A histidine at the end of a helix, with a glycine beside it and a strand running nearby, marks this site on the acylphosphatase of Actinomyces graevenitzii. The binder is a nanobody, numbered sequentially along its chain rather than by an antibody scheme. All structures and binding outcomes here are computer predictions, not laboratory measurements.

Target sequence: MRGIHAYISGRVQGVGFRYSCHQEALKYQLSGSVRNLDDGRVEVWAAGDSALMARFITWLGHGPRWAHVTDVELRELSQVQTELLRRQGEFKYGN

Starting nanobody: QVQLVESGGGLVQAGGSLRLSCAASGFDFDMSIMAWYRQAPGKEREWVAAIIWSDGSTRYADSVKGRFTISRDNAKNTVYLQMNSLKPEDTAVYYCNVKYYDSSLKYLKYWGQGTQVTVSA

Predicted starting complex, target first:
């Protein structure tokens, strides 16, 4: 089990990123959330299986068709933080 | 230590075909997205096609959809661009590109040196 916190930069708002991110997270059975930030970035929290998380992290660097991702800042979460996200039992679509 | 070596460019008549290759090394392929871009003289570099290495999923620019195919060979760590029904407007330098994560999960990008494709009328 792994947890991550990510900031995604680029042309990532107004391009369906949050919707597509939610669908990708469901595909990989991840818990967490996605939201737009006021500075133009997208913020993602995710927890789930380590192998499926690697595929999700790769997708974050690509995004949906109309997105143009220029940077992804990632950190791994502690096991405690990861367990708290897993308890949520869902992936929330914010804003 | 990332290396991308493009090959397969050249001169071809309109309607013809070429296959570009990009031999790659120095990154975790399972956390990578490989792509082809092109740049014609006096124009901005434009995206052509991309492949997510781990699952093989592909995307194409509308201008090449149905004519170009991106693929990968896991055994050879190589990405291909099969270009069919070539047109003079496909004339450009074609660049291989990778987006990947290093062992510290830092998001990084690397460009090849490019290979010239010239399509004569």
């Amino acid at each position: 089990m792994r947890g991550i916190h990510a900031y995604i930069s680029g042309r990532v708002q107004g391009v369906g990123f949050r919707y597509s991110c939610h669908q990708e997270a469901l595909k990989y059975q991840l818990s967490g959330s996605v939201r737009n930030l006021d500075d133009g970035r997208v913020e993602v929290w995710a927890a789930g299986d380590s192998a499926l998380m690697a595929r999700f992290i790769t997708w974050l660097g690509h995004g949906p068709r109309w997105a143009h991702v220029t940077d992804v800042e990632l950190r791994e979460l502690s096991q405690v933080q990861t367990e708290l996200l897993r308890r949520q039992g869902e992936f929330k679509y914010g804003n | 230590q990332v290396q991308l070596v493009e090959s397969g460019g050249g001169l071809v008549q309109a309607g013809g075909s070429l296959r570009l290759s990009c031999a790659a090394s120095g990154f975790d392929f399972d956390m990578s997205i490989m792509a082809w871009y092109r740049q014609a003289p006096g124009k901005e570099r434009e995206w052509v096609a991309a492949i997510i290495w781990s699952d093989g999923s592909t995307r194409y620019a509308d201008s090449v959809k149905g004519r170009f195919t991106i693929s990968r060979d896991n055994a050879k760590n190589t990405v291909y661009l099969q270009m069919n029904s070539l047109k003079p407007e496909d004339t450009a330098v074609y660049y291989c590109n990778v987006k990947y994560y290093d062992s510290s999960l830092k998001y990084l990008k690397y460009w090849g040196q490019g290979t010239q494709v010239t399509v004569s009328a």

Each mutant is made from, and compared with, the parent, meaning the best design so far.

Tryptophan in place of Tyr107, in CDR3, gives a large predicted loss. The tyrosine lies against target Gly61, Asp71 and Val72 and hydrogen-bonds to the Gly61 backbone. The mutant cannot be placed reliably, perhaps because the double ring is too bulky.

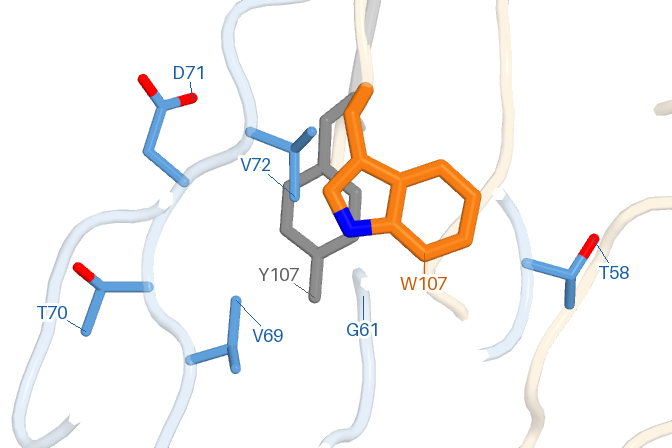
Tryptophan (orange) in place of Tyr107 (gray), with target residues including Gly61, Asp71 and Val72 in blue. The close-ups each come from a single predicted structure, whose polar contacts are dashed; only those that persist from model to model count as bonds in the text.

With histidine in place of Arg59 in CDR2 and isoleucine in place of Tyr101 in CDR3, predicted binding is much weaker. The arginine hydrogen-bonds to target His62 and the Gly63 and Pro64 backbone, the tyrosine to the backbone of target Ile57 and Gly61. No dependable complex emerges, and either change could be responsible.

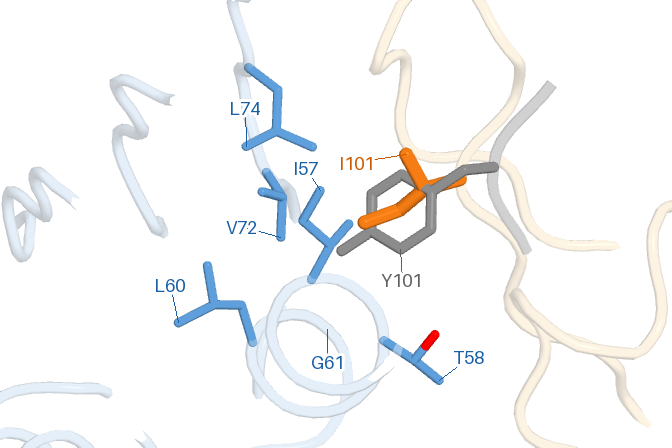
Isoleucine in place of Tyr101, overlaid on the parent's pose near target Ile57, Gly61 and Val72.

Aspartate in place of Ser54, in CDR2, makes the modelled interaction much weaker. The serine only grazes target Arg55. An acid might seem a natural partner, yet the mutant finds no convincing pose, which that faint contact does not explain.

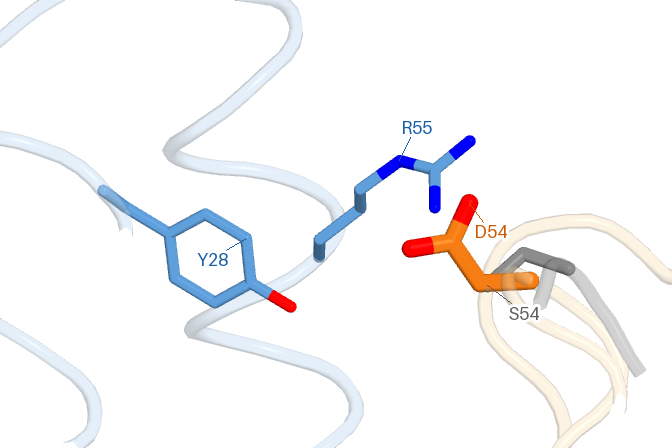
Aspartate in place of Ser54, overlaid on the parent's pose near target Tyr28 and Arg55.

The mutant with glutamine in place of Ala50, in CDR2, is predicted to bind more weakly. Alanine brushes target His62, whereas glutamine brushes target His68. Binder Arg59 loses its hold on target His62, and binder Met31 leaves target Ala54, suggesting that the longer side chain displaces the interface.

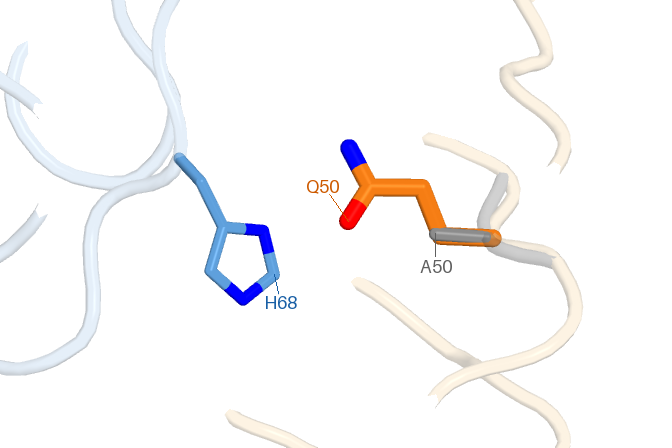
Glutamine in place of Ala50 near target His68, with the parent overlaid on the mutant's pose.

Leucine in place of Tyr107 brings a large predicted loss. The ring's contacts with target Gly61, Asp71 and Val72 give way to an uncertain pose. A branched side chain may be a poor substitute for a flat face here.

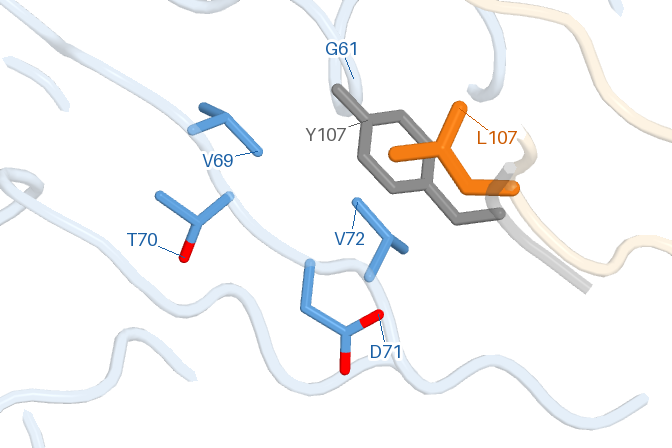
Leucine in place of Tyr107, near target Gly61, Asp71 and Val72.

Asparagine in place of Asp30, in CDR1, together with tyrosine in place of Arg59, leaves predicted binding much weaker. The aspartate hardly reaches target Thr58, while the arginine engages target His62 through Arg65. The mutant has no reliable placement, and the two effects cannot be separated.

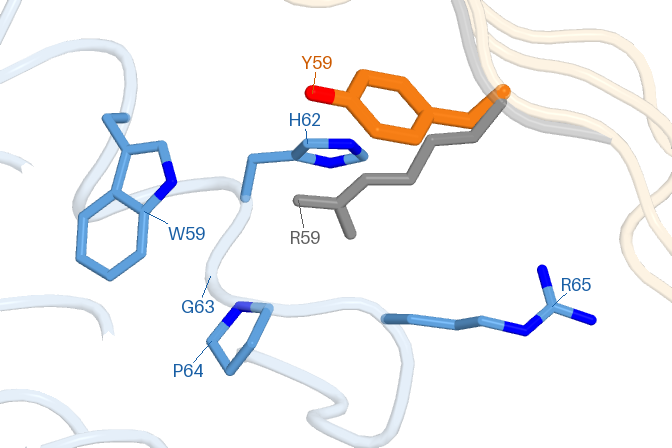
Tyrosine in place of Arg59, overlaid on the parent's pose near target His62, Pro64 and Arg65.

With leucine in place of Ile33, in CDR1, the modelled interaction gets much weaker. Isoleucine rests on target Thr58, Gly61 and His62, but leucine keeps no consistent contact. The nanobody shifts, and its Met31, Arg59 and Tyr101 each lose some packing. Since the two residues are isomers, branching probably matters against this helix.

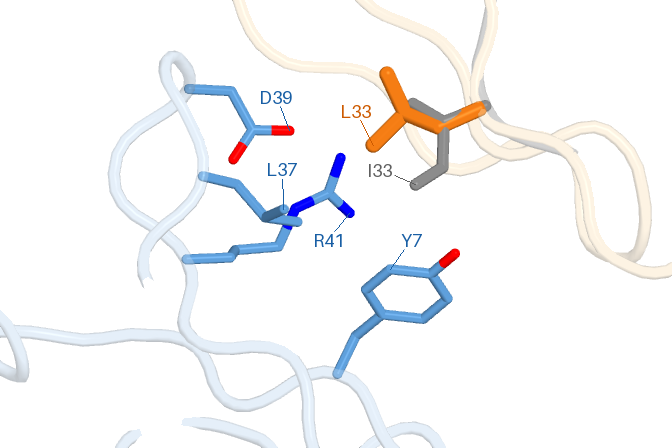
Leucine in place of Ile33, with the parent overlaid on the mutant's pose and target Tyr7, Leu37, Asp39 and Arg41 drawn.

Phenylalanine in place of Tyr107 gives a predicted gain. The ring still covers target Gly61, Asp71 and Val72, without the hydrogen bond. Binder Tyr101 also loses its bond to target Gly61 and its contact with target Leu74. Lost contacts do not explain a gain, though the spot may suit a plain ring better than a hydroxyl that must shed water. This mutant becomes the parent.

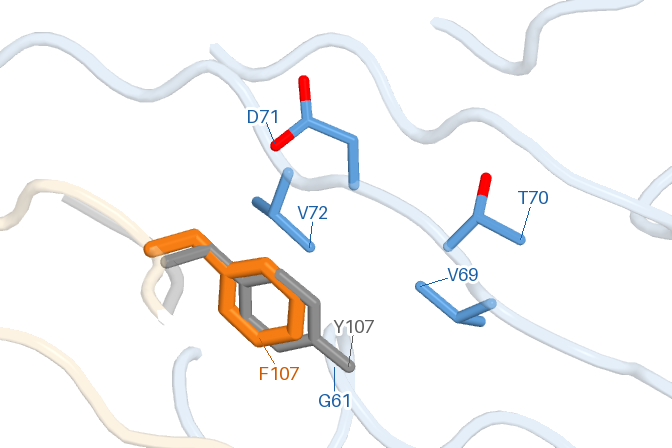
Phenylalanine in place of Tyr107, near target Gly61, Asp71 and Val72.

Leucine in place of Ile52, in CDR2, weakens predicted binding. It keeps the contact with target His62 and adds Thr58, but binder Arg59 no longer lies against target Arg65. The added packing may come at a neighbour's expense.

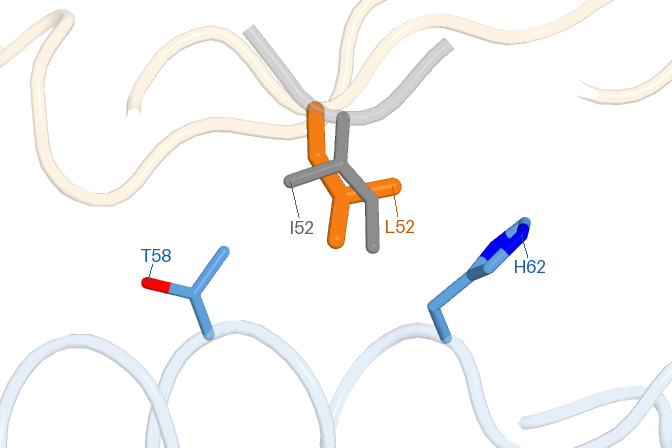
Leucine in place of Ile52, near target Thr58 and His62.

A CDR1 mutant with leucine in place of Met31 and arginine in place of Ser32 is predicted to bind much more weakly. Methionine sits on target Ala54 and Ile57, and serine skims target Thr58. The pose becomes uncertain, possibly because one or both replacements fit poorly against the helix.

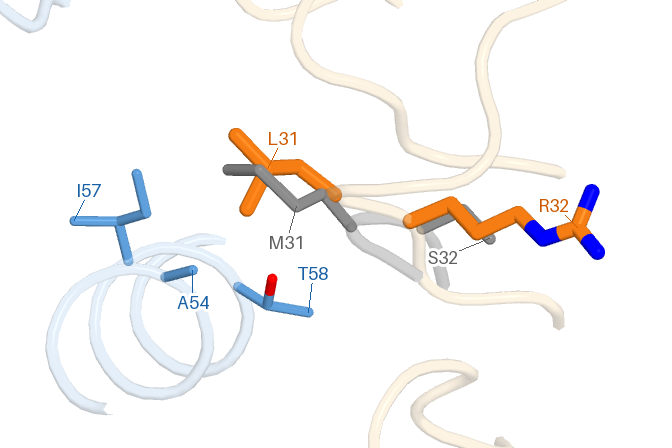
Leucine in place of Met31 and arginine in place of Ser32, near target Ala54, Ile57 and Thr58.

For phenylalanine in place of Arg59, the result is a large predicted loss. The ring cannot reproduce arginine's hydrogen bonds to target His62 and the following loop, and no trustworthy pose forms. This position may need a polar group, at least in this parent.

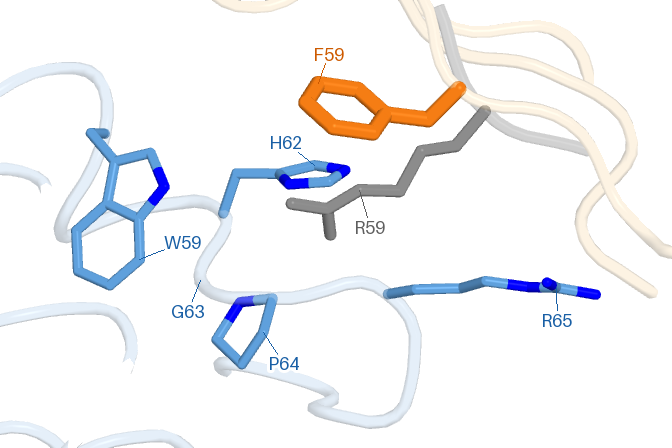
Phenylalanine in place of Arg59, near target His62, Pro64 and Arg65.

Glycine in place of Leu105, in CDR3, greatly weakens the modelled interaction. Leucine leans on Leu74 and Glu76 of the target strand. Glycine removes that side chain and may loosen the loop, which could explain why the mutant has no settled placement.

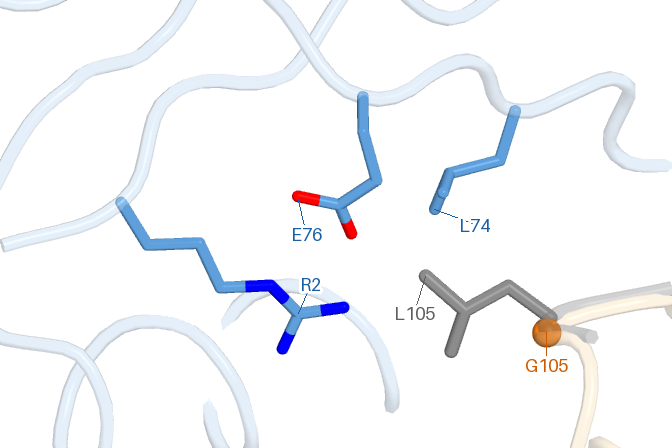
Glycine in place of Leu105, near target Arg2, Leu74 and Glu76.

With isoleucine in place of Asp30, predicted binding is much weaker. Both residues make only glancing contact with target Thr58, so the contacts leave this result unexplained.

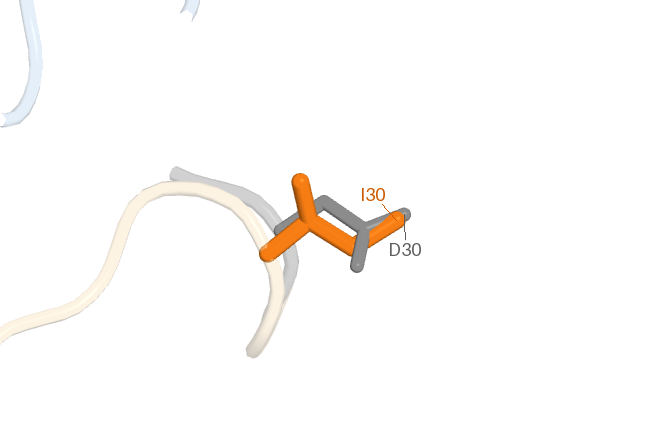
Isoleucine in place of Asp30, with no target residue close enough to draw.

Valine in place of Ile52 and tyrosine in place of Phe107 together produce a large predicted loss. Isoleucine's packing on target His62 dwindles to light touches on Thr58 and His62, while tyrosine restores the bond to target Gly61. Undoing the earlier gain probably contributes, and the shorter valine may add to the cost.

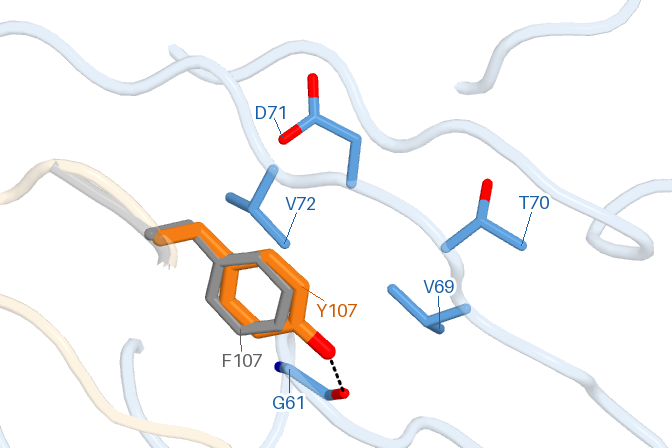
Tyrosine in place of Phe107, near target Gly61, Asp71 and Val72.

The mutant carrying phenylalanine in place of Tyr101 and isoleucine in place of Leu105 is predicted to bind much more weakly. The ring stays on target Ile57 and Val72 but drops the bond to the Ile57 backbone. Isoleucine, like leucine, meets target Leu74 and Glu76. Such similar contacts do not reveal which change is costly.

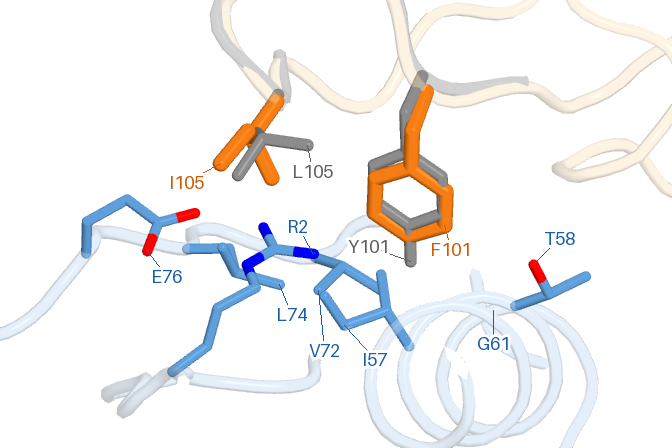
Phenylalanine in place of Tyr101 and isoleucine in place of Leu105, near target Ile57, Val72, Leu74 and Glu76.

With glutamine in place of Met31 and serine in place of Lys99, in CDR3, the modelled interaction gets much weaker. Methionine covers target Ala54 and Ile57, and lysine hydrogen-bonds to the backbone of target Gly61 and Val69. The mutant lacks a clear pose. Glutamine may be too polar, serine too short, or both.

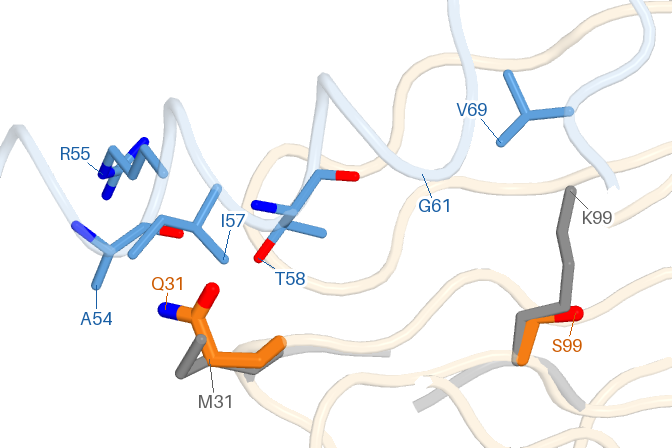
Glutamine in place of Met31 and serine in place of Lys99, overlaid on the parent's pose near target Ala54, Ile57, Gly61 and Val69.

Serine in place of Ala50, with phenylalanine in place of Tyr101, makes predicted binding stronger. Serine settles against target His62, which alanine scarcely reaches. Phenylalanine gives up the backbone bond but extends its packing from target Ile57 and Val72 to Thr58, Gly61 and Leu74, and binder Ile33 picks up target Thr58. Closer packing may outweigh the lost bond, though neither change can be credited alone. Both are carried forward.

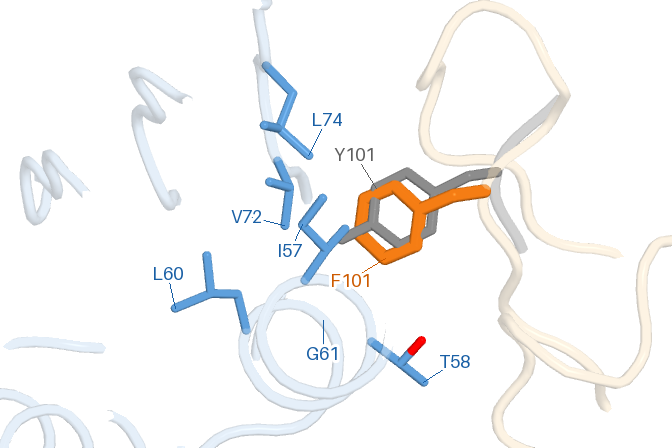
Phenylalanine in place of Tyr101, near target Ile57, Thr58, Gly61, Val72 and Leu74.

With tyrosine in place of Arg59, now as a single change, the nanobody is predicted to bind more tightly. Tyrosine keeps the packing on target His62 and Arg65 but lacks arginine's backbone bonds to Gly63 and Pro64. Binder Ser50 gains a hydrogen bond to target His62, binder Trp47 meets target Arg65, and binder Ile52 moves from target His62 to Trp59.

Removing a positive charge beside target Arg65 may help. However, the earlier histidine, tyrosine and phenylalanine mutants also remove it, so the benefit probably depends on context, perhaps on having Ser50 or keeping Asp30 in the binder. Tyr59 is retained.

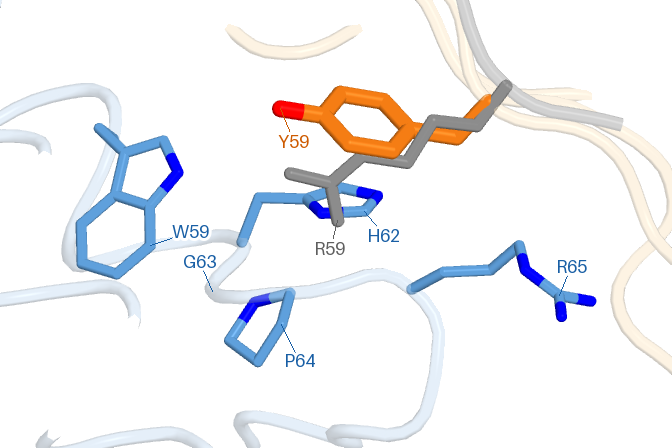
Tyrosine in place of Arg59, near target Trp59, His62 and Arg65.

Arginine in place of Ile52 plus tryptophan in place of Phe107 gives a large predicted loss. In the parent, isoleucine touches target Trp59, and phenylalanine spans target Gly61 and Val69 through Val72. The mutant cannot be positioned with confidence. This echoes the earlier tryptophan result, although the arginine may also contribute.

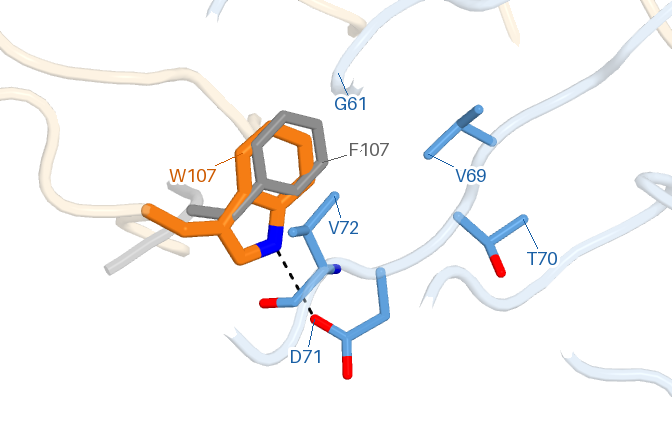
Tryptophan in place of Phe107, near target Gly61 and Val69 through Val72.

The best design overall has serine in place of Ala50, tyrosine in place of Arg59, and phenylalanine in place of both Tyr101 and Tyr107. Its interface is modelled with confidence, and its predicted binding is much stronger than the starting nanobody's.

Final nanobody: QVQLVESGGGLVQAGGSLRLSCAASGFDFDMSIMAWYRQAPGKEREWVASIIWSDGSTYYADSVKGRFTISRDNAKNTVYLQMNSLKPEDTAVYYCNVKYFDSSLKFLKYWGQGTQVTVSA

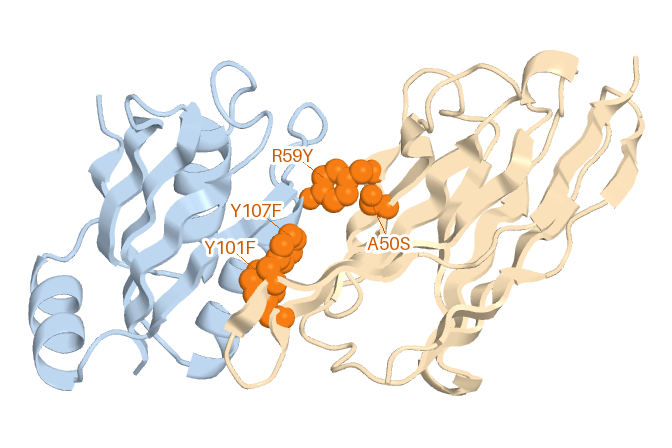
The whole final complex, with the target pale blue, the binder pale orange and side chains that differ from the start as orange spheres.

Against this target, the predictions favor a hydrophobic CDR3 that bridges helix and strand. Plain phenyl rings suit binder positions 101 and 107, both meeting target Gly61 and Val72, with binder Leu105 on target Leu74. Along the helix, the favored design keeps its own Met31 against target Ile57 and its isoleucines at 33 and 52.

Around target His62, the preferred pairing is a small hydrogen-bonding serine at binder position 50 and a tyrosine at 59, the latter showing a predicted gain only with binder Ser50 and Phe101 present. Binder Trp47 packs against target Arg65, binder Asp62 forms a salt bridge with it, and binder Lys109 bonds to the backbone of target Thr70, though no mutant tests these three.

In the binder, the predictions disfavor tryptophan or leucine at 107, leucine at 33 or 52, glutamine at 50, glycine at 105 and, in the parent tested, phenylalanine at 59. They also disfavor isoleucine at 30 and aspartate at 54, even though both positions lie at the very edge of the interface.